# A minibinder for bacterial enoyl-CoA hydratase

Our target is a bacterial enoyl-CoA hydratase.

Target sequence: MTAGAATIAAFDNADALRALIGAEPLVSEWLSVDQDRVDRFAEATGDHQWIHIDPERAKRESPFGGPIAHGFLTLSLIPALLGATVKIEQRMGVNYGLNRVRFVSPVLVGSSLRGKFVVESVTDVDNNGVQVAWNVTLECQGGERPVCVAEFITRHYF

Starting binder: SPFDLFDEEENKKILEENIALAERFLKETGGKSEASRRYLAMLREVYAAGEYEVSSESYLSAFSQ

Predicted structure:
Amino acid sequence: MTAGAATIAAFDNADALRALIGAEPLVSEWLSVDQDRVDRFAEATGDHQWIHIDPERAKRESPFGGPIAHGFLTLSLIPALLGATVKIEQRMGVNYGLNRVRFVSPVLVGSSLRGKFVVESVTDVDNNGVQVAWNVTLECQGGERPVCVAEFITRHYF
Amino acid sequence: SPFDLFDEEENKKILEENIALAERFLKETGGKSEASRRYLAMLREVYAAGEYEVSSESYLSAFSQ
């Protein structure tokens, strides 16, 4: 299926972003979520629950059959996935926030993850900027349902 | 909106699948994982309450020591 192929597109003004409202999803490349990434995230955040960092125990004691990524790790990948998919020529870009997040399914370590991005709205802000609300779906390769859904808010100043 | 991704029937099915996964794991492993038993109990409680819109993160406390 070719509809999910990764896309990098360049946008250099607010009207180009407005044109994306309701368009087909922009789809990232696949990103591997390996144990080293999870271990580093655990160290950075202090979340060392065994289900993330103890593969042998997770295989033995978890119904998921192995270690899983932190939900917040998968969420934290959104800016990198978006940035690899959408190039915005701007003076300044801001990861402004998140309105809503739902963690739907665990992410097994060793899975490949990607993002699908739909522009929901573009709103004018001061200093020749716009605020964009992105509907974000994160999915694992081979999975039938998203693993995370989020409304991600960015600002872009031209 | 991504938050309207699943209707109530689909959310219920997702929760039922998660319960079945935990039940199958415990049956196959002789019921030895306390963490998995706690996880299953938490899922069954929300299922019985009719609260099907669950987060995969909400019950990971079951896998703490």

Every structure and binding outcome here is a computer prediction rather than a measurement.

## Around the target's R102 and P63

We begin with E34A+V54D on the binder, and the calculation strongly favors it. Position 34, in helix 2, has no lasting target contact before or after. Loop position 54 keeps its backbone hydrogen bond to target R102. Elsewhere, binder F6 gains contact with target V149, and binder E53 loses its salt bridge to R102. Aspartate may suit the positively charged neighborhood, but the contacts don't explain so large a gain. We carry both changes forward.

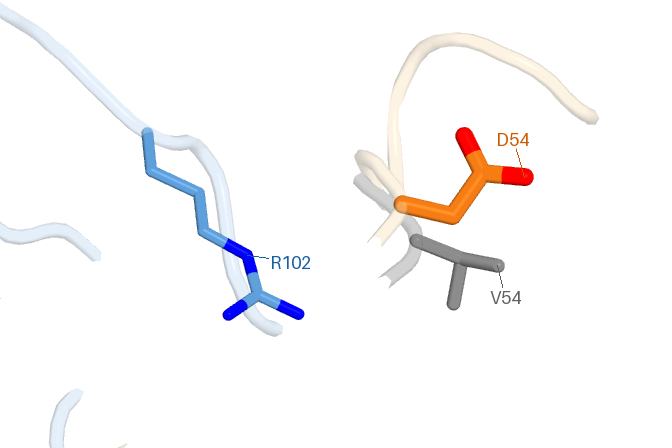
V54D beside target R102, with the old side chain in gray, the new one in orange and the target in blue. In every panel, a dashed line is a polar contact in that particular model; the discussion ignores those that don't recur across predictions.

Next comes N11D+A22V+Y39W, expected to be a weaker binder than the best design so far. In helix 1, D11 turns a hydrogen bond with target R102 into a salt bridge, and V22 still only grazes target P63. In helix 2, W39 lies against target P63 and F64, as tyrosine did. However, binder D54 and S56 lose backbone hydrogen bonds to target R102 and F103, which may outweigh the new charge pair. We leave these changes behind.

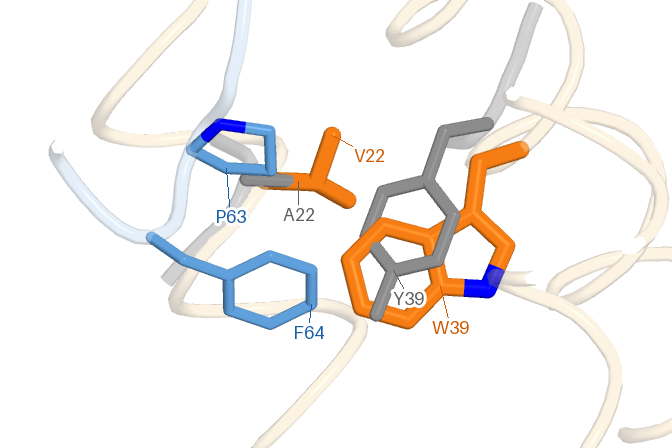
Y39W and A22V beside target P63 and F64.

P2T+S55N is strongly disfavored. In the binder's opening loop, P2 rests on target N135 and V149, whereas threonine merely brushes T137 and V149. Binder F3 also loses target V101. Loop position 55 stays marginal either way, so a plausible reading is that the rigid proline helps seat the opening loop.

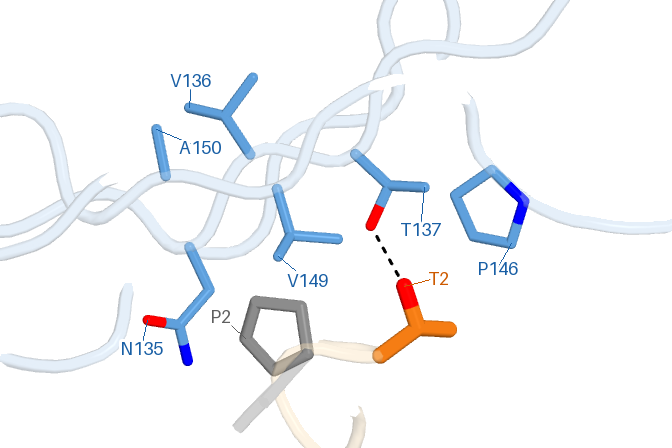
P2T near target N135, T137 and V149.

## Helix 3 and the binder's ends

With I14E+F63I+Q65L, we expect a much weaker binder. E14 adds a salt bridge to target R145, but binder E17 loses its own. In helix 3, isoleucine at 63 gives up target S62 and P63 and a backbone hydrogen bond to target W50. At the tail, L65 loses the backbone bond to target R57. Isoleucine probably covers this largely nonpolar patch less well than a broad ring, though we can't separate the changes.

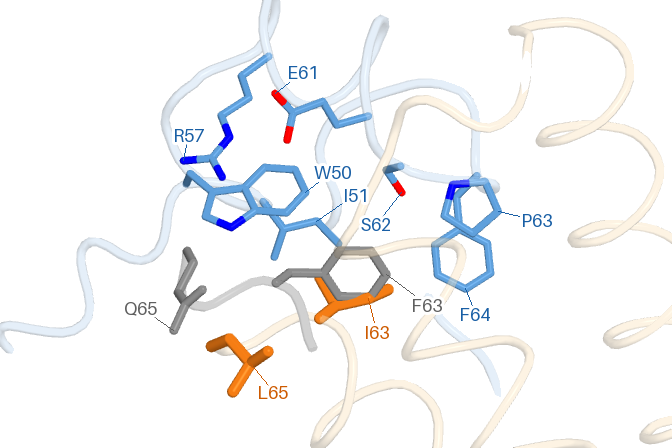
F63I and Q65L near target W50, I51, R57, P63 and F64.

The calculation disfavors E53T+S56Q. Loop position 53 loses a faint contact with target R102. In helix 3, Q56 keeps the backbone-to-backbone bond with target F103, drops serine's additional hydrogen bond there, and shifts from target S105 to P106. Either the longer side chain or the lost negative charge near R102 could be responsible.

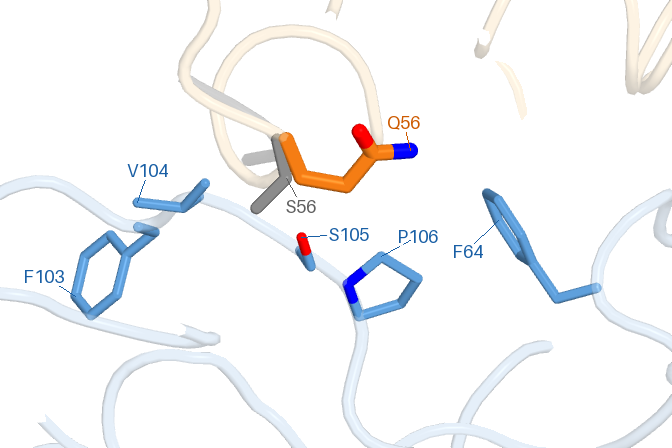
S56Q beside target F103, S105 and P106.

Now take S1A+E57I, which is heavily disfavored. The binder's first residue hardly meets the target in either form. E57, in helix 3, hydrogen-bonds to the backbone of target G71 and leans on target F103. Isoleucine's side chain cannot make that bond and only skims F103, and binder D54 loses its bond to target R102. This suggests that the glutamate is a polar anchor.

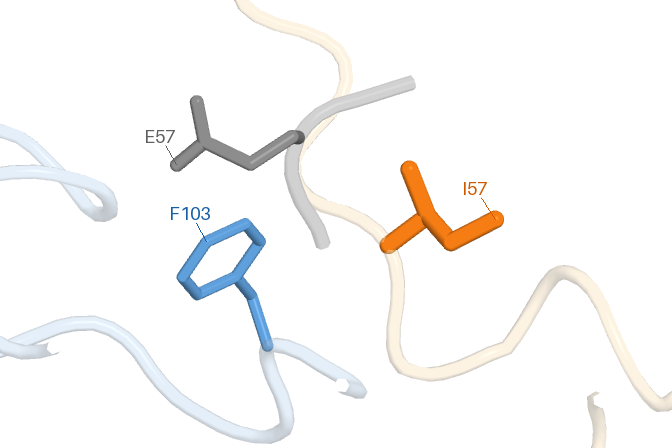
E57I beside target F103, with the old binder superimposed on the new pose.

S1L+F3Y+Q65W is expected to bind far more weakly. Position 1 remains peripheral. Binder F3 nestles against target R100, V101, V149 and A150, and tyrosine retains only V149, perhaps because its hydroxyl fits poorly against these strands. W65 also loses the backbone bond to target R57, so either end of the binder could contribute.

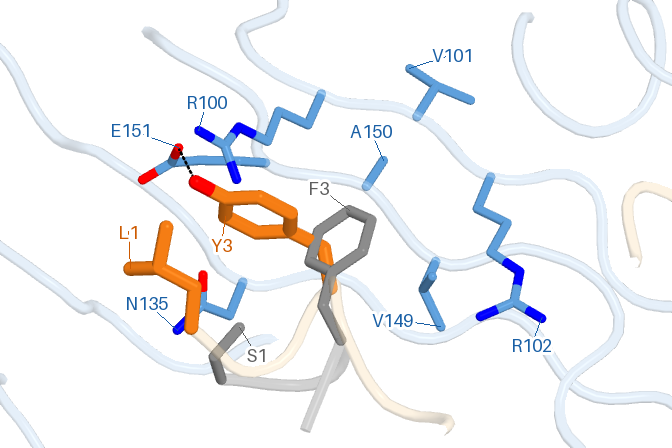
F3Y and S1L near target R100, V101, V149 and A150.

## The target's E61–F64 loop

L21W+A22F+S33D is strongly disfavored by the calculation. In the best design so far, L21 of helix 1 sits on target P63, A22 grazes it, and loop residue S33 hydrogen-bonds to the backbone of target E61. The mutant cannot be placed reliably, so we have no new contacts to read. Crowding by the large rings is one possibility, and repulsion between D33 and target E61 is another.

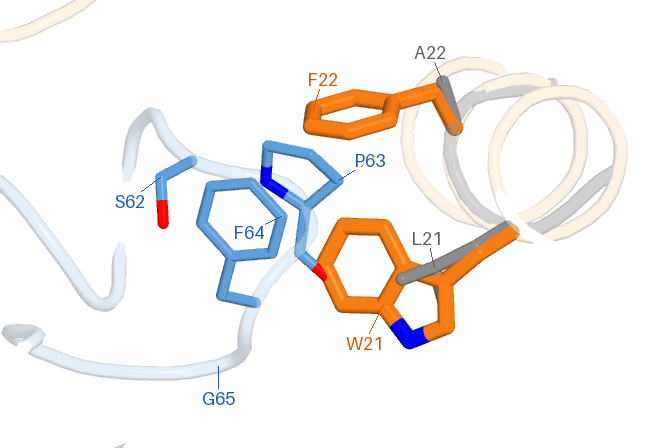
L21W and A22F near target P63 and F64, with the mutant superimposed on the earlier design's pose.

## Along the target's F103 strand and R145 loop

For E10R+S56T+E57K, the prediction is much weaker binding. R10, in helix 1, loses the salt bridge to target R145, and K57 lets go of target G71 and F103. T56 still hydrogen-bonds to F103, but the backbone-to-backbone pairing is gone. New contacts elsewhere, including binder N18 with target R145, don't compensate. The charge reversals are likely culprits, since each removes a polar contact.

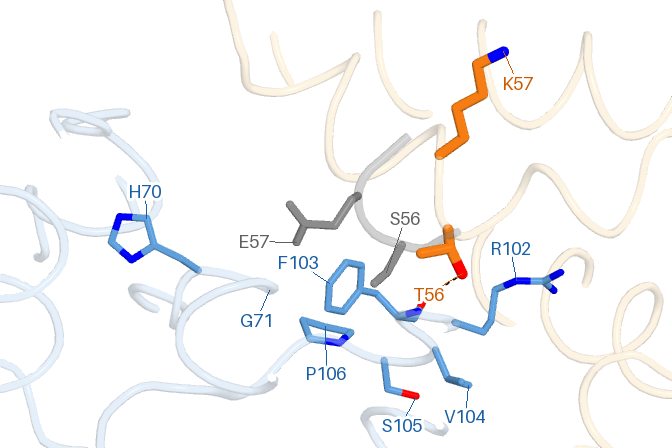
S56T and E57K near target G71, F103 and S105.

L5D+S55Y+L60T comes out disfavored. In the opening loop, D5 abandons leucine's contact with target P146. In helix 3, the shorter, more polar T60 leaves target I68 and scarcely reaches target Q49. Y55 offers only a glancing touch on target R102, while its binder neighbors D54 and S56 lose their hydrogen bonds to that strand. Both the lost nonpolar contacts and the lost bonds could matter.

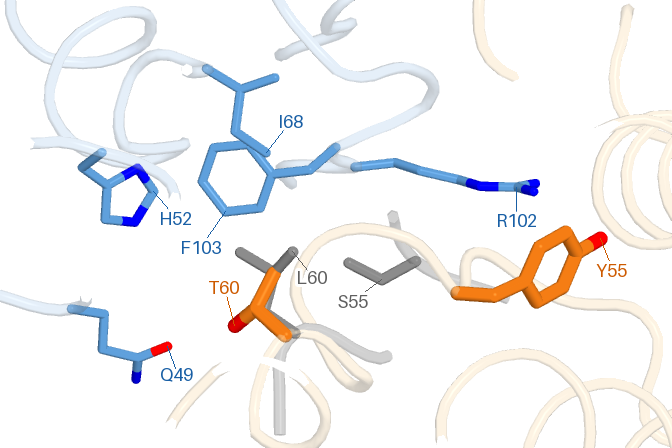
L60T and S55Y near target Q49, I68, R102 and F103.

F6L+V46K+S56A is expected to be a stronger binder. In the opening loop, L6 keeps target V104 and V149 while releasing R145 and P146. Position 46, in helix 2, has no stable target contact either way. A56 preserves the backbone pairing with target F103 and the contact with target S105, so serine's extra hydrogen bond appears dispensable. The contacts don't explain the gain, although alanine's preference for helices may help. This mutant becomes the best design so far.

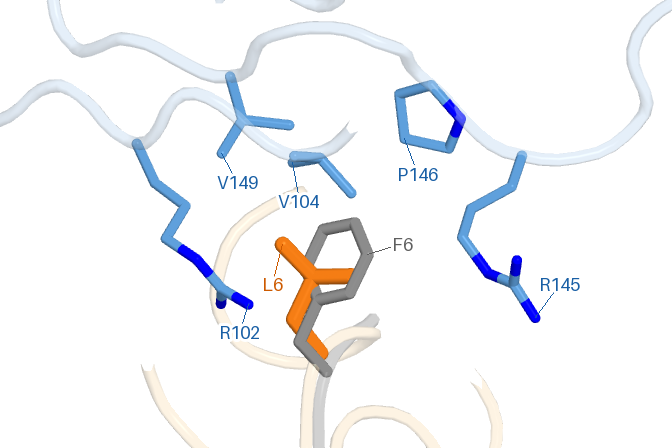
F6L among target V104, R145, P146 and V149.

Against that design, N11E+A56F is neither favored nor disfavored. E11 replaces a hydrogen bond to target R102 with a salt bridge. F56 keeps the backbone pairing and reaches target F64 and P106, while binder L6 loses target V149. Notice that added contact need not improve predicted binding. We stay with N11 and A56.

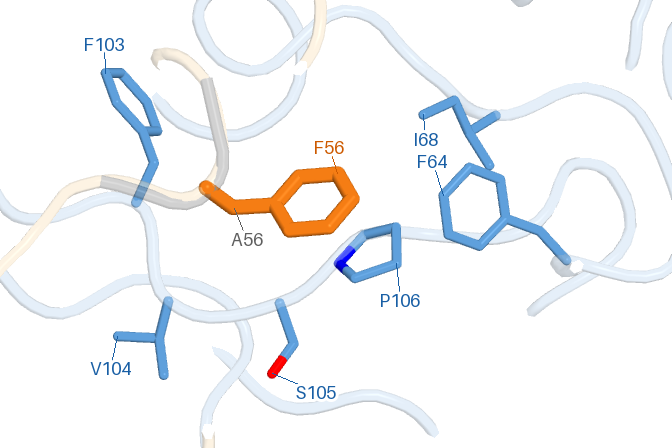
A56F beside target F64, F103, S105 and P106.

A56M+S64H is disfavored by the calculation. Methionine also keeps the backbone pairing, and spreads over target F103, S105 and P106. In the binder's tail, H64 settles against target Q49. These contacts don't account for the decline, though holding a flexible methionine still may carry a cost.

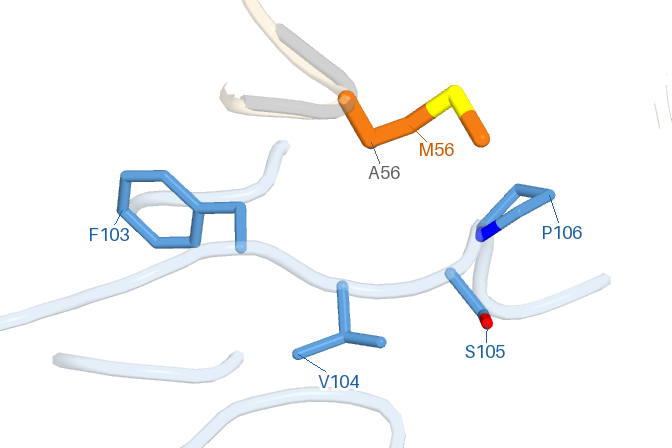
A56M beside target F103, S105 and P106.

We expect far weaker binding from I14A+K32G+S36A. A14 still touches target R145, but binder E10 and E17 lose their salt bridges to it. In helix 2, A36 lacks the hydroxyl that bonded to the backbone of target E61. Position 32 has no lasting target contact, though glycine could loosen its loop. The loss of polar contacts from both helices may be what counts.

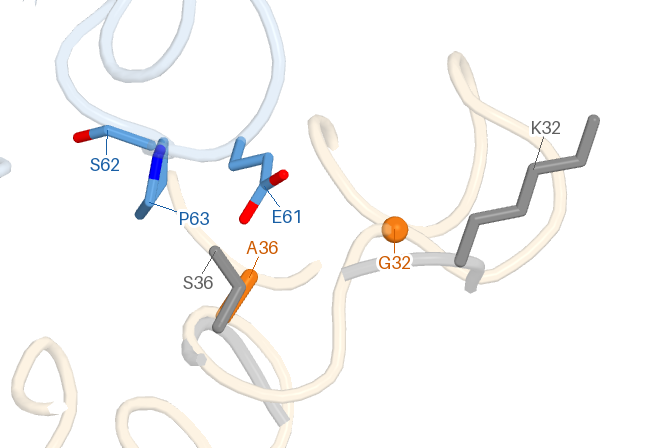
S36A and K32G with target E61, S62 and P63.

## The patch around the target's W50, F64 and I68

The calculation strongly disfavors S1T+L60W. T1 gains contact with target N135, but W60 leaves target I68 and only brushes D47 and Q49. Binder F63 also loses target S62. Both the smaller threonine and the larger tryptophan have now lost I68, which suggests that leucine's shape suits this spot.

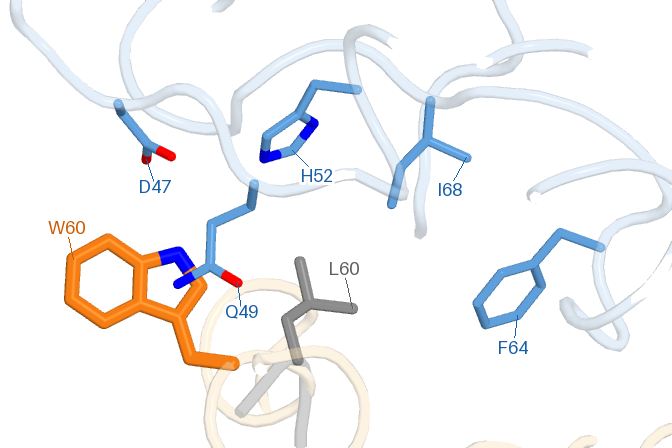
L60W near target D47, Q49 and I68.

L6Q+A35K+F63I is expected to be a much weaker binder. No dependable arrangement emerges, so we can reason only from the old contacts. Glutamine puts a polar group where L6 met target V104 and V149. In helix 2, lysine brings length and charge where A35 rested on target W50, and position 63 again loses its ring. Any of these could spoil a nonpolar fit.

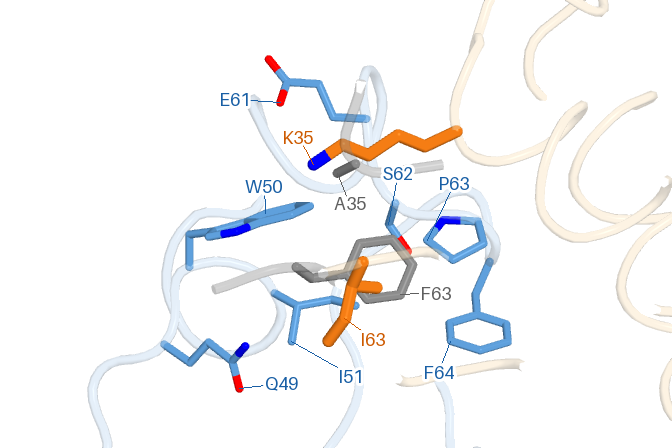
F63I and A35K near target W50, I51, P63 and F64.

Y39R+F63V is also heavily disfavored. Its placement is too uncertain to give us contacts. In the best design so far, binder Y39 and F63 both press on target P63 and F64, and a charged arginine and a small valine probably cannot replace that aromatic surface.

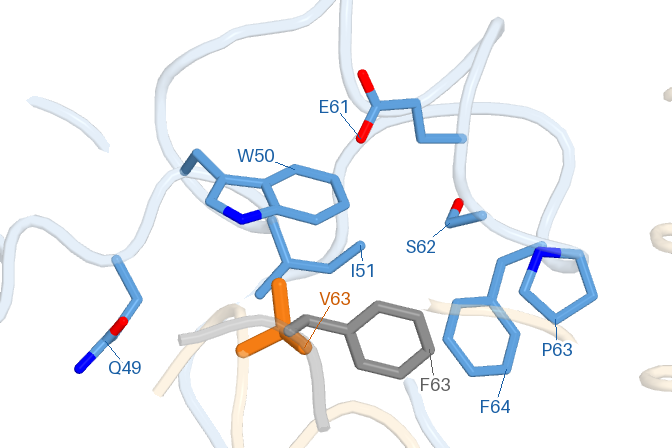
F63V near target W50, I51, P63 and F64, with the mutant superimposed on the earlier design's pose.

## The whole interface

The best design overall carries F6L+E34A+V46K+V54D+S56A, and the calculation strongly favors it over the start, with a confidently predicted interface.

Final binder: SPFDLLDEEENKKILEENIALAERFLKETGGKSAASRRYLAMLREKYAAGEYEDSAESYLSAFSQ

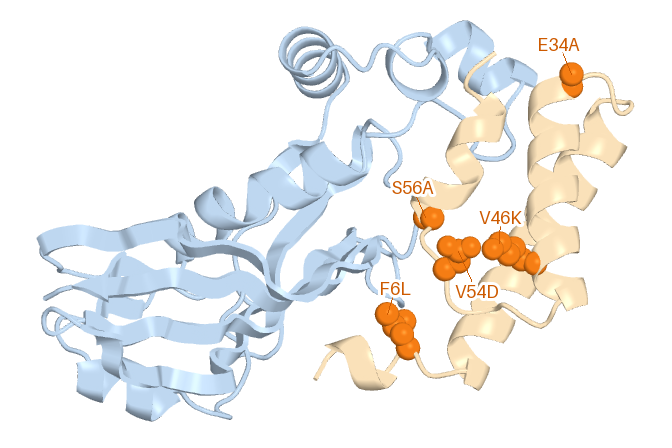
The final complex, with the target in pale blue, the binder in pale orange and side chains that differ from the start as orange spheres.

So what does this target want? Every mutant combines changes, so the lessons for single positions are inferences.

The predictions favor closely fitted nonpolar side chains in two regions. Binder P2, F3 and L6 cover the surface around target V149. Binder L21, F25, A35, Y39, L60 and F63 cover the patch formed by target W50, I51, P63, F64 and I68. Every mutant that replaces binder F63 is strongly disfavored.

Between those regions, the predictions favor backbone hydrogen bonds from binder positions 54 and 56 to target R102 and F103. Aspartate serves at 54 and alanine is enough at 56, where mutants with larger side chains bring no gain. The favored polar contacts join binder E10 and E17 to target R145, binder E57 to the backbone of target G71, and binder S33 and S36 to the backbone of target E61.

On the binder, the predictions argue against reversing the charges at 10 and 57, replacing P2 or F3, adding bulk at 21, 22 or 60, and giving up the aromatic rings at 39 and 63.